# Substitutions in a nanobody against peptide deformylase

The target is bacterial peptide deformylase: MANLPIIQPDNPILRKRAHKVTSFDAKFQKLIDDMVETLEKAPGVGLAAPQVAVSLRVFIARLPDDEQSKQEYGENAGVLFVFANPEFVKTSKSMVEGVEGCLSIPGWVGTVDRHEEVVIRGQDRHGKPIKMKAKGWLARVFQHEADHLDGRLYIDIAKDVWQPDDEEDQPADEMNAEKRPE

The starting nanobody is: QVQLQESGGGLVQAGGSLRLSCAASGRTSRTVAMGWFRQAPGKEREFVATIISGIGRTYYTDSVKGRFTISRDNAKNTVYLQMNSLKPDDTAVYYCAASSLFLGPVTSAGQYNYWGQGTQVTVSS

Both chains are numbered sequentially, without an antibody numbering scheme. All structures and outcomes here are computed and untested by experiment.

The binder's CDR3 lies against a largely nonpolar patch including target V45, W137 and V141. CDR2 meets target W162 and the acidic E97 and D160, while CDR1 reaches the acidic tail. Each trial is compared with the baseline, the best design so far.

## Trial 1: Y59K and L101P

Q: Binder Y59 in CDR2 grazes target E97, while L101 in CDR3 has no stable contact. How do Y59K and L101P affect complex formation?

A: It is predicted to be disfavoured, with no reliable pose. Proline may distort CDR3, though either substitution could be responsible.

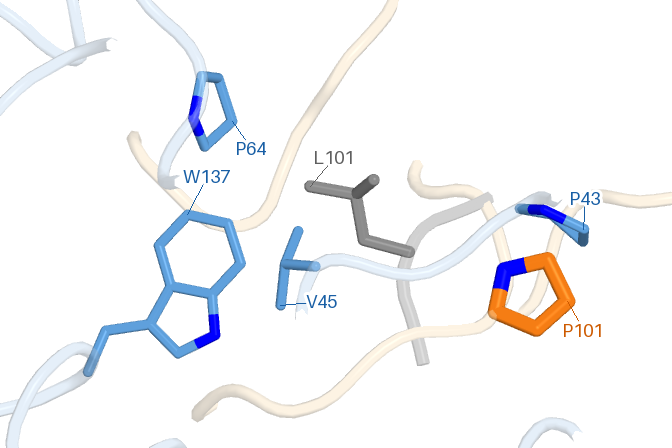
L101P laid onto the baseline pose near target V45 and W137, with the old side chain gray, the new orange and target residues blue. Dashes in these pictures mark polar contacts in a single prediction; the text counts only contacts that most of the models share.

## Trial 2: G104Q and A109R

Q: In CDR3, G104 brushes target W137 and A109 brushes target Q68. Would G104Q with A109R loosen the grip?

A: Yes, the predicted grip loosens and the pose becomes uncertain. The larger side chains may not fit.

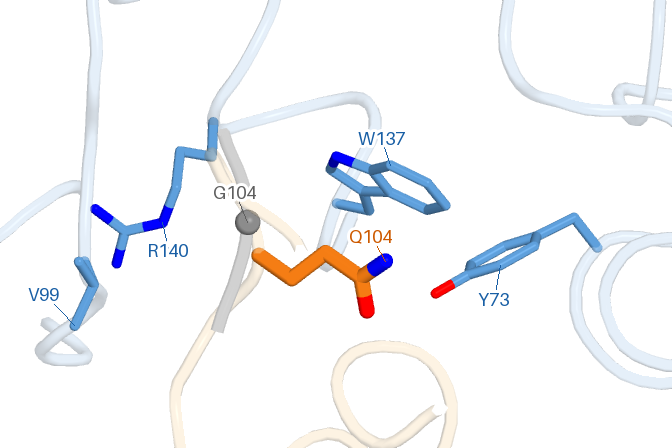
G104Q beside target V99, W137 and R140.

## Trial 3: F102E and L103P

Q: In CDR3, F102 rests against target P43 and G101 through L103. Binder L103 meets target V45, E100, V141 and H144. Do F102E and L103P raise, lower or preserve binding?

A: They lower predicted binding, leaving no dependable pose. Acid near target E100 and a proline-constrained backbone are both plausible causes.

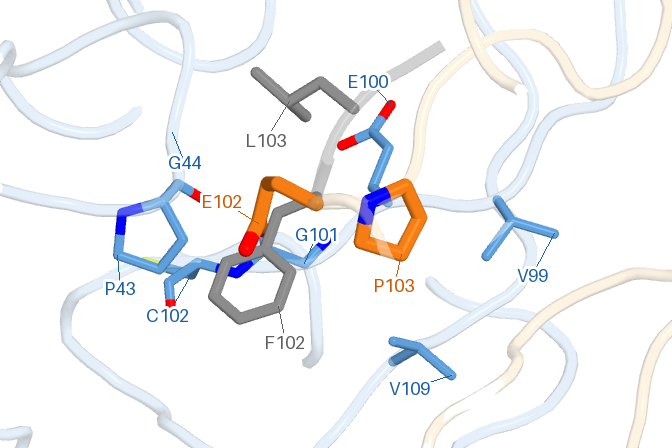
F102E and L103P near target E100 and G101.

## Trial 4: F102R and L103M

Q: At those same positions, with the same starting contacts, are F102R and L103M a gain or a loss?

A: A predicted gain, and the new baseline. The pose shifts: R102 hydrogen-bonds backbone to backbone with target G101 and leans on V109. M103 fits against target V45, E100, R140 and H144, its backbone bonding to W137. These flexible side chains may help the loop settle.

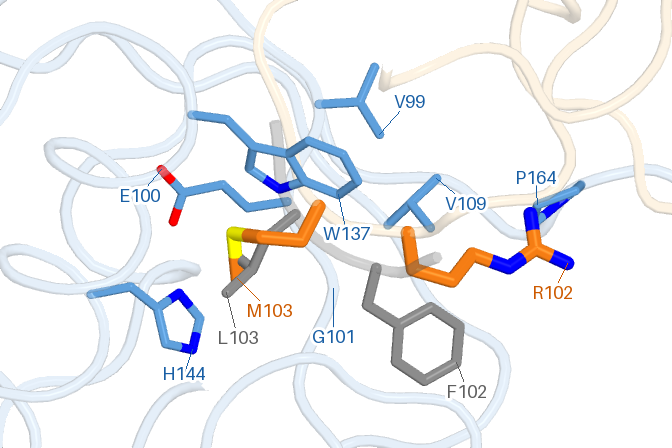
F102R and L103M with target G101, V109, W137 and H144.

## Trial 5: R30E and M103L

Q: R30 in CDR1 skims target D165, and M103 sits between target V45 and H144. What happens with R30E and M103L?

A: Predicted binding is roughly unchanged, so the baseline stays. E30 finds no lasting partner. Leucine keeps the backbone bond to target W137 and trades R140 for V141, suggesting that either hydrophobic residue fits.

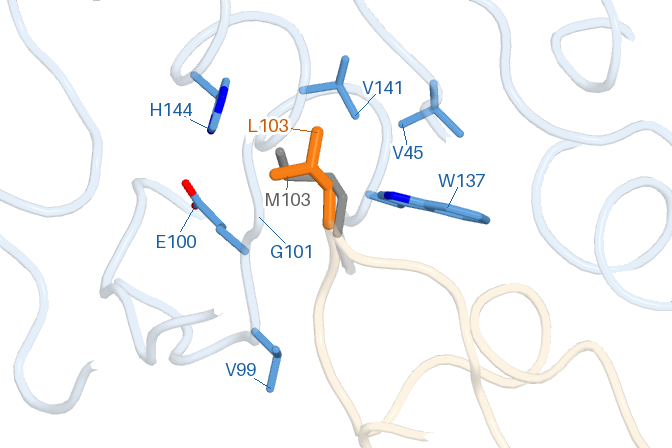
M103L among target V45, W137, V141 and H144.

## Trial 6: V32D and S108A

Q: V32 in CDR1 touches target V99 and P164, and S108 in CDR3 hydrogen-bonds to target E72 and Y73. How do V32D and S108A affect complex formation?

A: It is predicted to be strongly disfavoured, with no convincing pose. Putting charge against nonpolar residues and removing a bonding hydroxyl could both hurt.

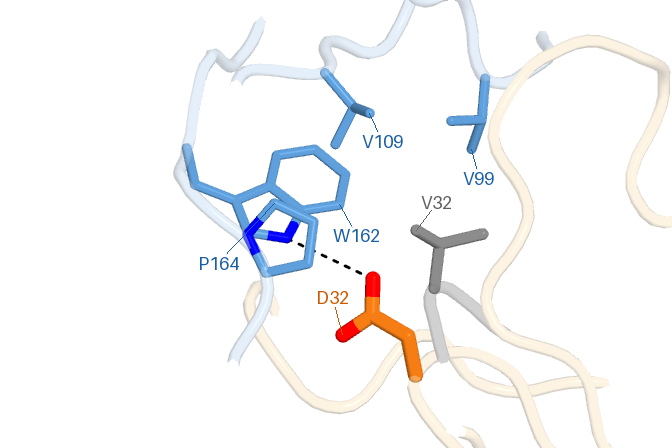
V32D near target V99 and P164.

## Trial 7: R30G and G110A

Q: R30 still skims target D165, while the backbone of G110 in CDR3 bonds to target E72. Would R30G with G110A loosen the grip?

A: No, the predicted grip tightens, and both carry forward. G30's backbone bonds to target D165, while A110 nestles against Y73 and W137. Binder Q111 also reaches target W137. These additions may outweigh lost hydrogen bonds from binder S108 and A109.

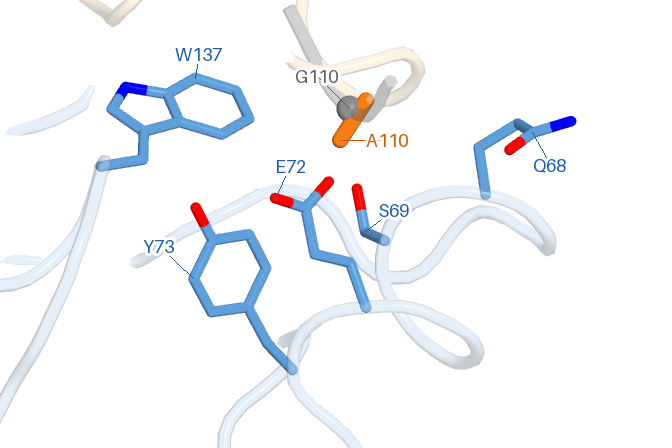
G110A beside target E72, Y73 and W137.

## Trial 8: V32I and R57M

Q: V32 contacts target V99, V109 and P164. R57 in CDR2 forms salt bridges with target E97 and D160 and bonds to T111, near positive K159. Do V32I and R57M raise, lower or preserve binding?

A: They preserve predicted binding, and the baseline stands. In a shifted pose, I32 retains target V99 and P164, while M57 rests on T111. Relief from repulsion by K159 may offset the lost salt bridges.

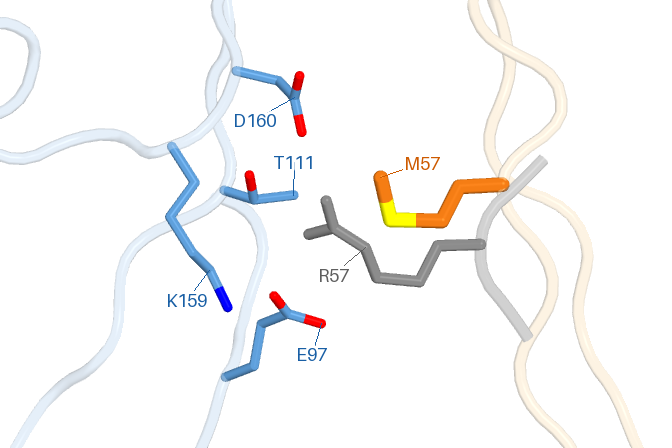
R57M near target E97, T111, K159 and D160.

## Trial 9: I52R and I55T

Q: In CDR2, I52 and I55 both lie against target W162, and I55 also meets D160. Are I52R and I55T a gain or a loss?

A: A predicted gain, so both are kept. R52 takes over binder R57's salt bridge to target E97 and hydrogen bond to T111, while contacting V99 and W162. T55 adds a hydrogen bond to target D160. Both seem suited to a strand surface mixing acidic and nonpolar groups.

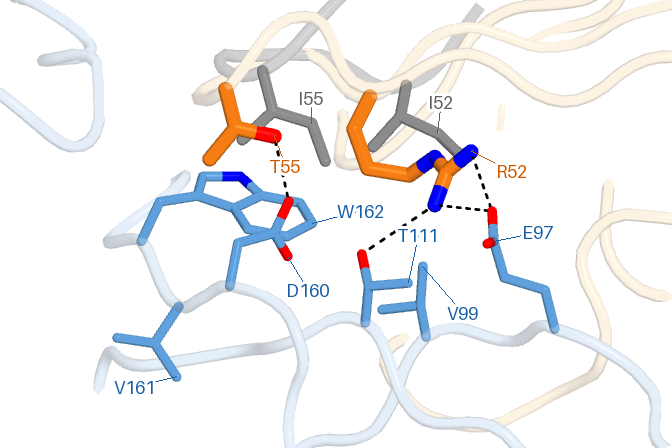
I52R and I55T with target E97, D160 and W162.

## Trial 10: R57K and P105S

Q: R57 now pairs with target D160 and contacts T111 and K159. P105 in CDR3 presses against target G136 and W137. What happens with R57K and P105S?

A: Predicted binding gets much weaker. K57 switches to target E97, R52 switches to D160, and T55 loses D160. S105 makes only glancing contacts. Since an earlier baseline tolerated R57M, losing proline's fit may matter, though this trial cannot separate the causes.

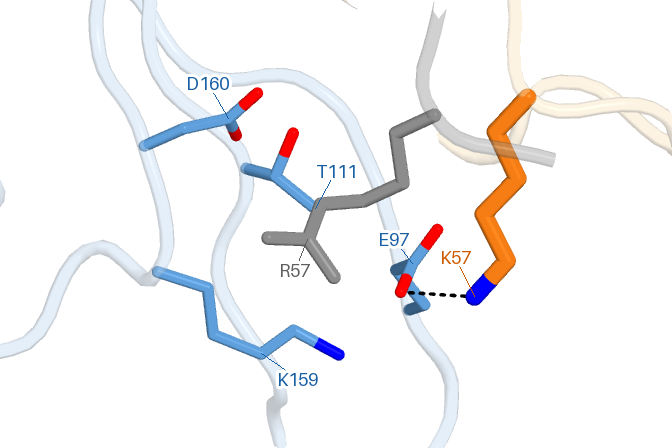
R57K near target E97, K159 and D160.

## Trial 11: S29Y and A110M

Q: S29 in CDR1 brushes target P164 through D166. A110 meets target Q68, E72 and W137. How do S29Y and A110M affect complex formation?

A: It is predicted to be favoured, and the pair enters the baseline. Y29 only grazes target D165, but M110 spreads across Q68, S69, E72, Y73 and W137. Fuller coverage of this helical surface is the likelier explanation.

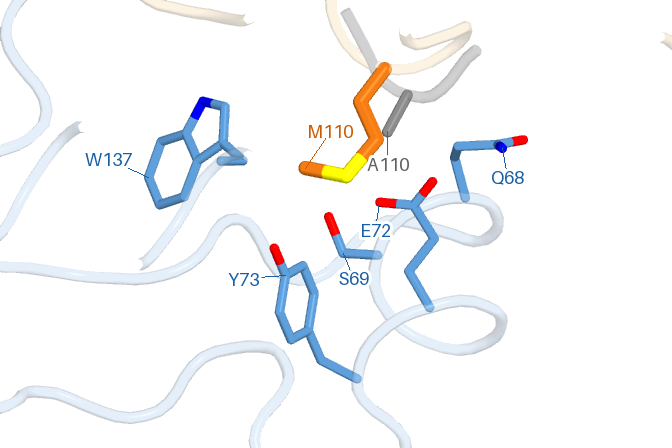
A110M against target Q68, S69, E72, Y73 and W137.

## Trial 12: S53L and G104L

Q: S53 in CDR2 hydrogen-bonds to target W162, and G104 bonds backbone to backbone with target V99. Would S53L with G104L loosen the grip?

A: Yes, the predicted grip loosens sharply, and no reliable pose emerges. Leucine lacks serine's hydroxyl and may crowd the space around 104.

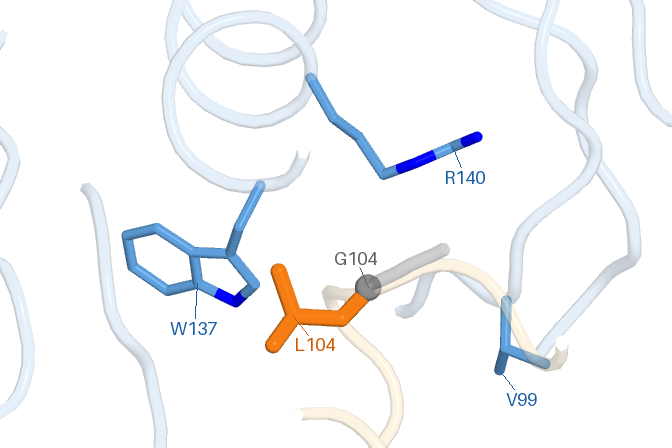
G104L laid onto the baseline pose near target V99, W137 and R140.

## Trial 13: R102Q and M103L

Q: R102 contacts target G101 and V109 and, in this baseline, forms a salt bridge with D165. M103 occupies the patch around target V141. Do R102Q and M103L raise, lower or preserve binding?

A: They greatly lower predicted binding, and the pose is uncertain. Leucine was tolerated in trial 5, so suspicion falls on losing arginine's reach and charge.

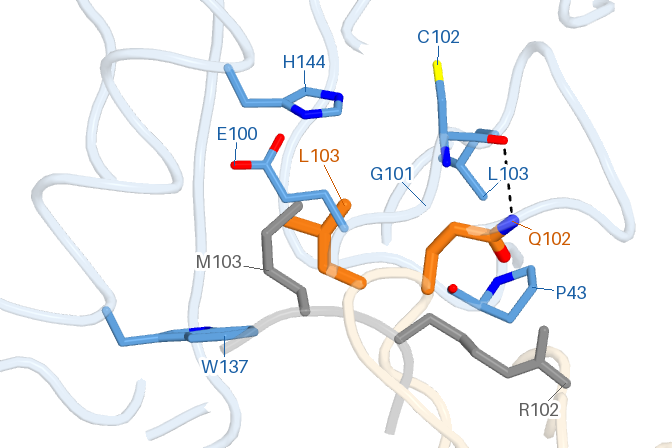
R102Q and M103L near target E100, G101 and H144.

## Trial 14: Y29S and Q111S

Q: Y29 grazes target D165, and Q111 in CDR3 now just brushes target V99. Are Y29S and Q111S a gain or a loss?

A: A predicted gain, and both are adopted. S29 skims target D165 and E167, S111 has no persistent partner, and binder R57 sits less snugly against target D160. The contacts do not explain the improvement.

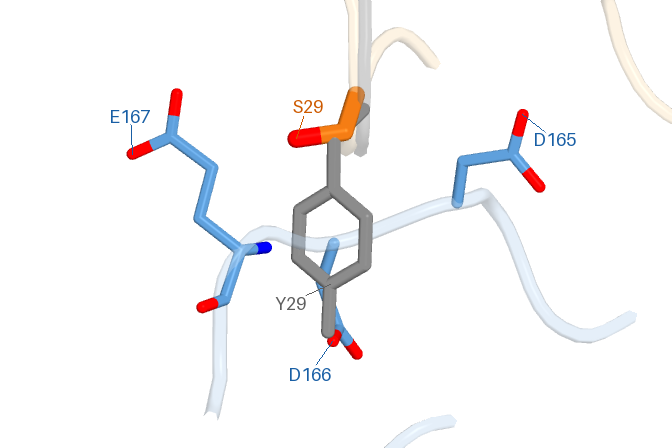
Y29S near target D165, D166 and E167.

## Trial 15: T55P and G104R

Q: T55 bonds to target D160 and touches W162, while G104's backbone pairs with target V99. What happens with T55P and G104R?

A: Predicted binding gets far weaker. P55 loses the hydrogen bond. R104 keeps its backbone bond and reaches target W137, but the pose shifts and R102 loses its bond to target G101. Added bulk may displace the loop.

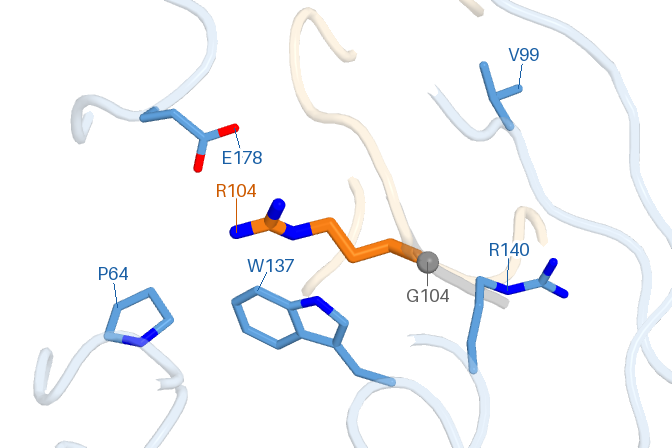
G104R beside target V99, W137 and R140.

## Trial 16: G54A and R102V

Q: G54 in CDR2 lightly touches target W162. R102 bonds through its backbone to target G101 and leans on V109. How do G54A and R102V affect complex formation?

A: It is predicted to be strongly disfavoured, without a dependable pose. Short, branched valine may substitute poorly for arginine, or alanine may strain CDR2.

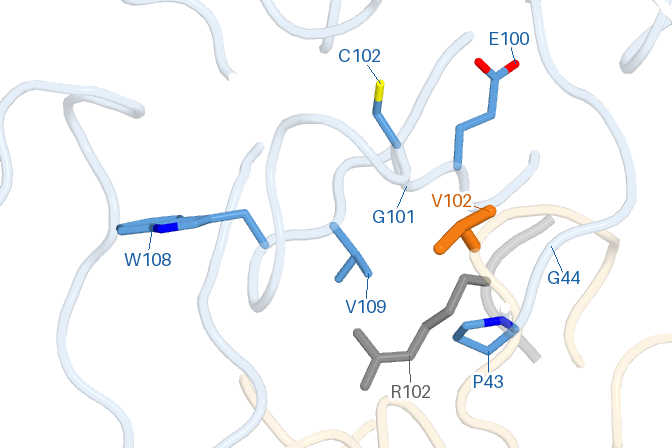
R102V near target G101 and V109.

## The final design

The best design comes from trial 14: QVQLQESGGGLVQAGGSLRLSCAASGRTSGTVAMGWFRQAPGKEREFVATIRSGTGRTYYTDSVKGRFTISRDNAKNTVYLQMNSLKPDDTAVYYCAASSLRMGPVTSAMSYNYWGQGTQVTVSS

It carries R30G, I52R, I55T, F102R, L103M, G110M and Q111S. Its modelled interface is confident, and its predicted binding is far better than the start's.

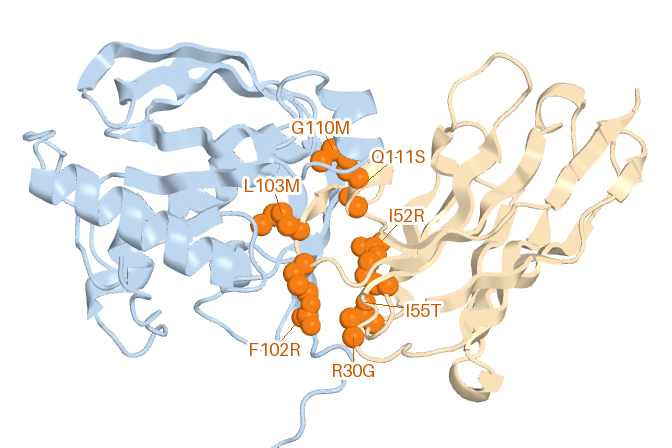
The final complex, with the target pale blue, the binder pale orange and changed side chains as orange spheres.

## What this target wants

Because substitutions came in pairs, individual preferences are inferences. In CDR3, the predictions favour arginine at 102, methionine or leucine at 103, glycine at 104 and proline at 105. Backbone hydrogen bonds from binder 102, 104 and 106 to target G101, V99 and E97 hold the loop in place. Binder S108 bonds to target E72, while methionine at 110 covers the surrounding helical surface.

In CDR2, they favour R52 facing target E97, with hydroxyls at 53 and 55 for target W162 and D160. In CDR1, position 32 suits valine or isoleucine against target V99 and P164.

The predictions argue against bulk at 104, acid at 32, glutamate, glutamine or valine at 102, and new prolines at 55, 101 or 103.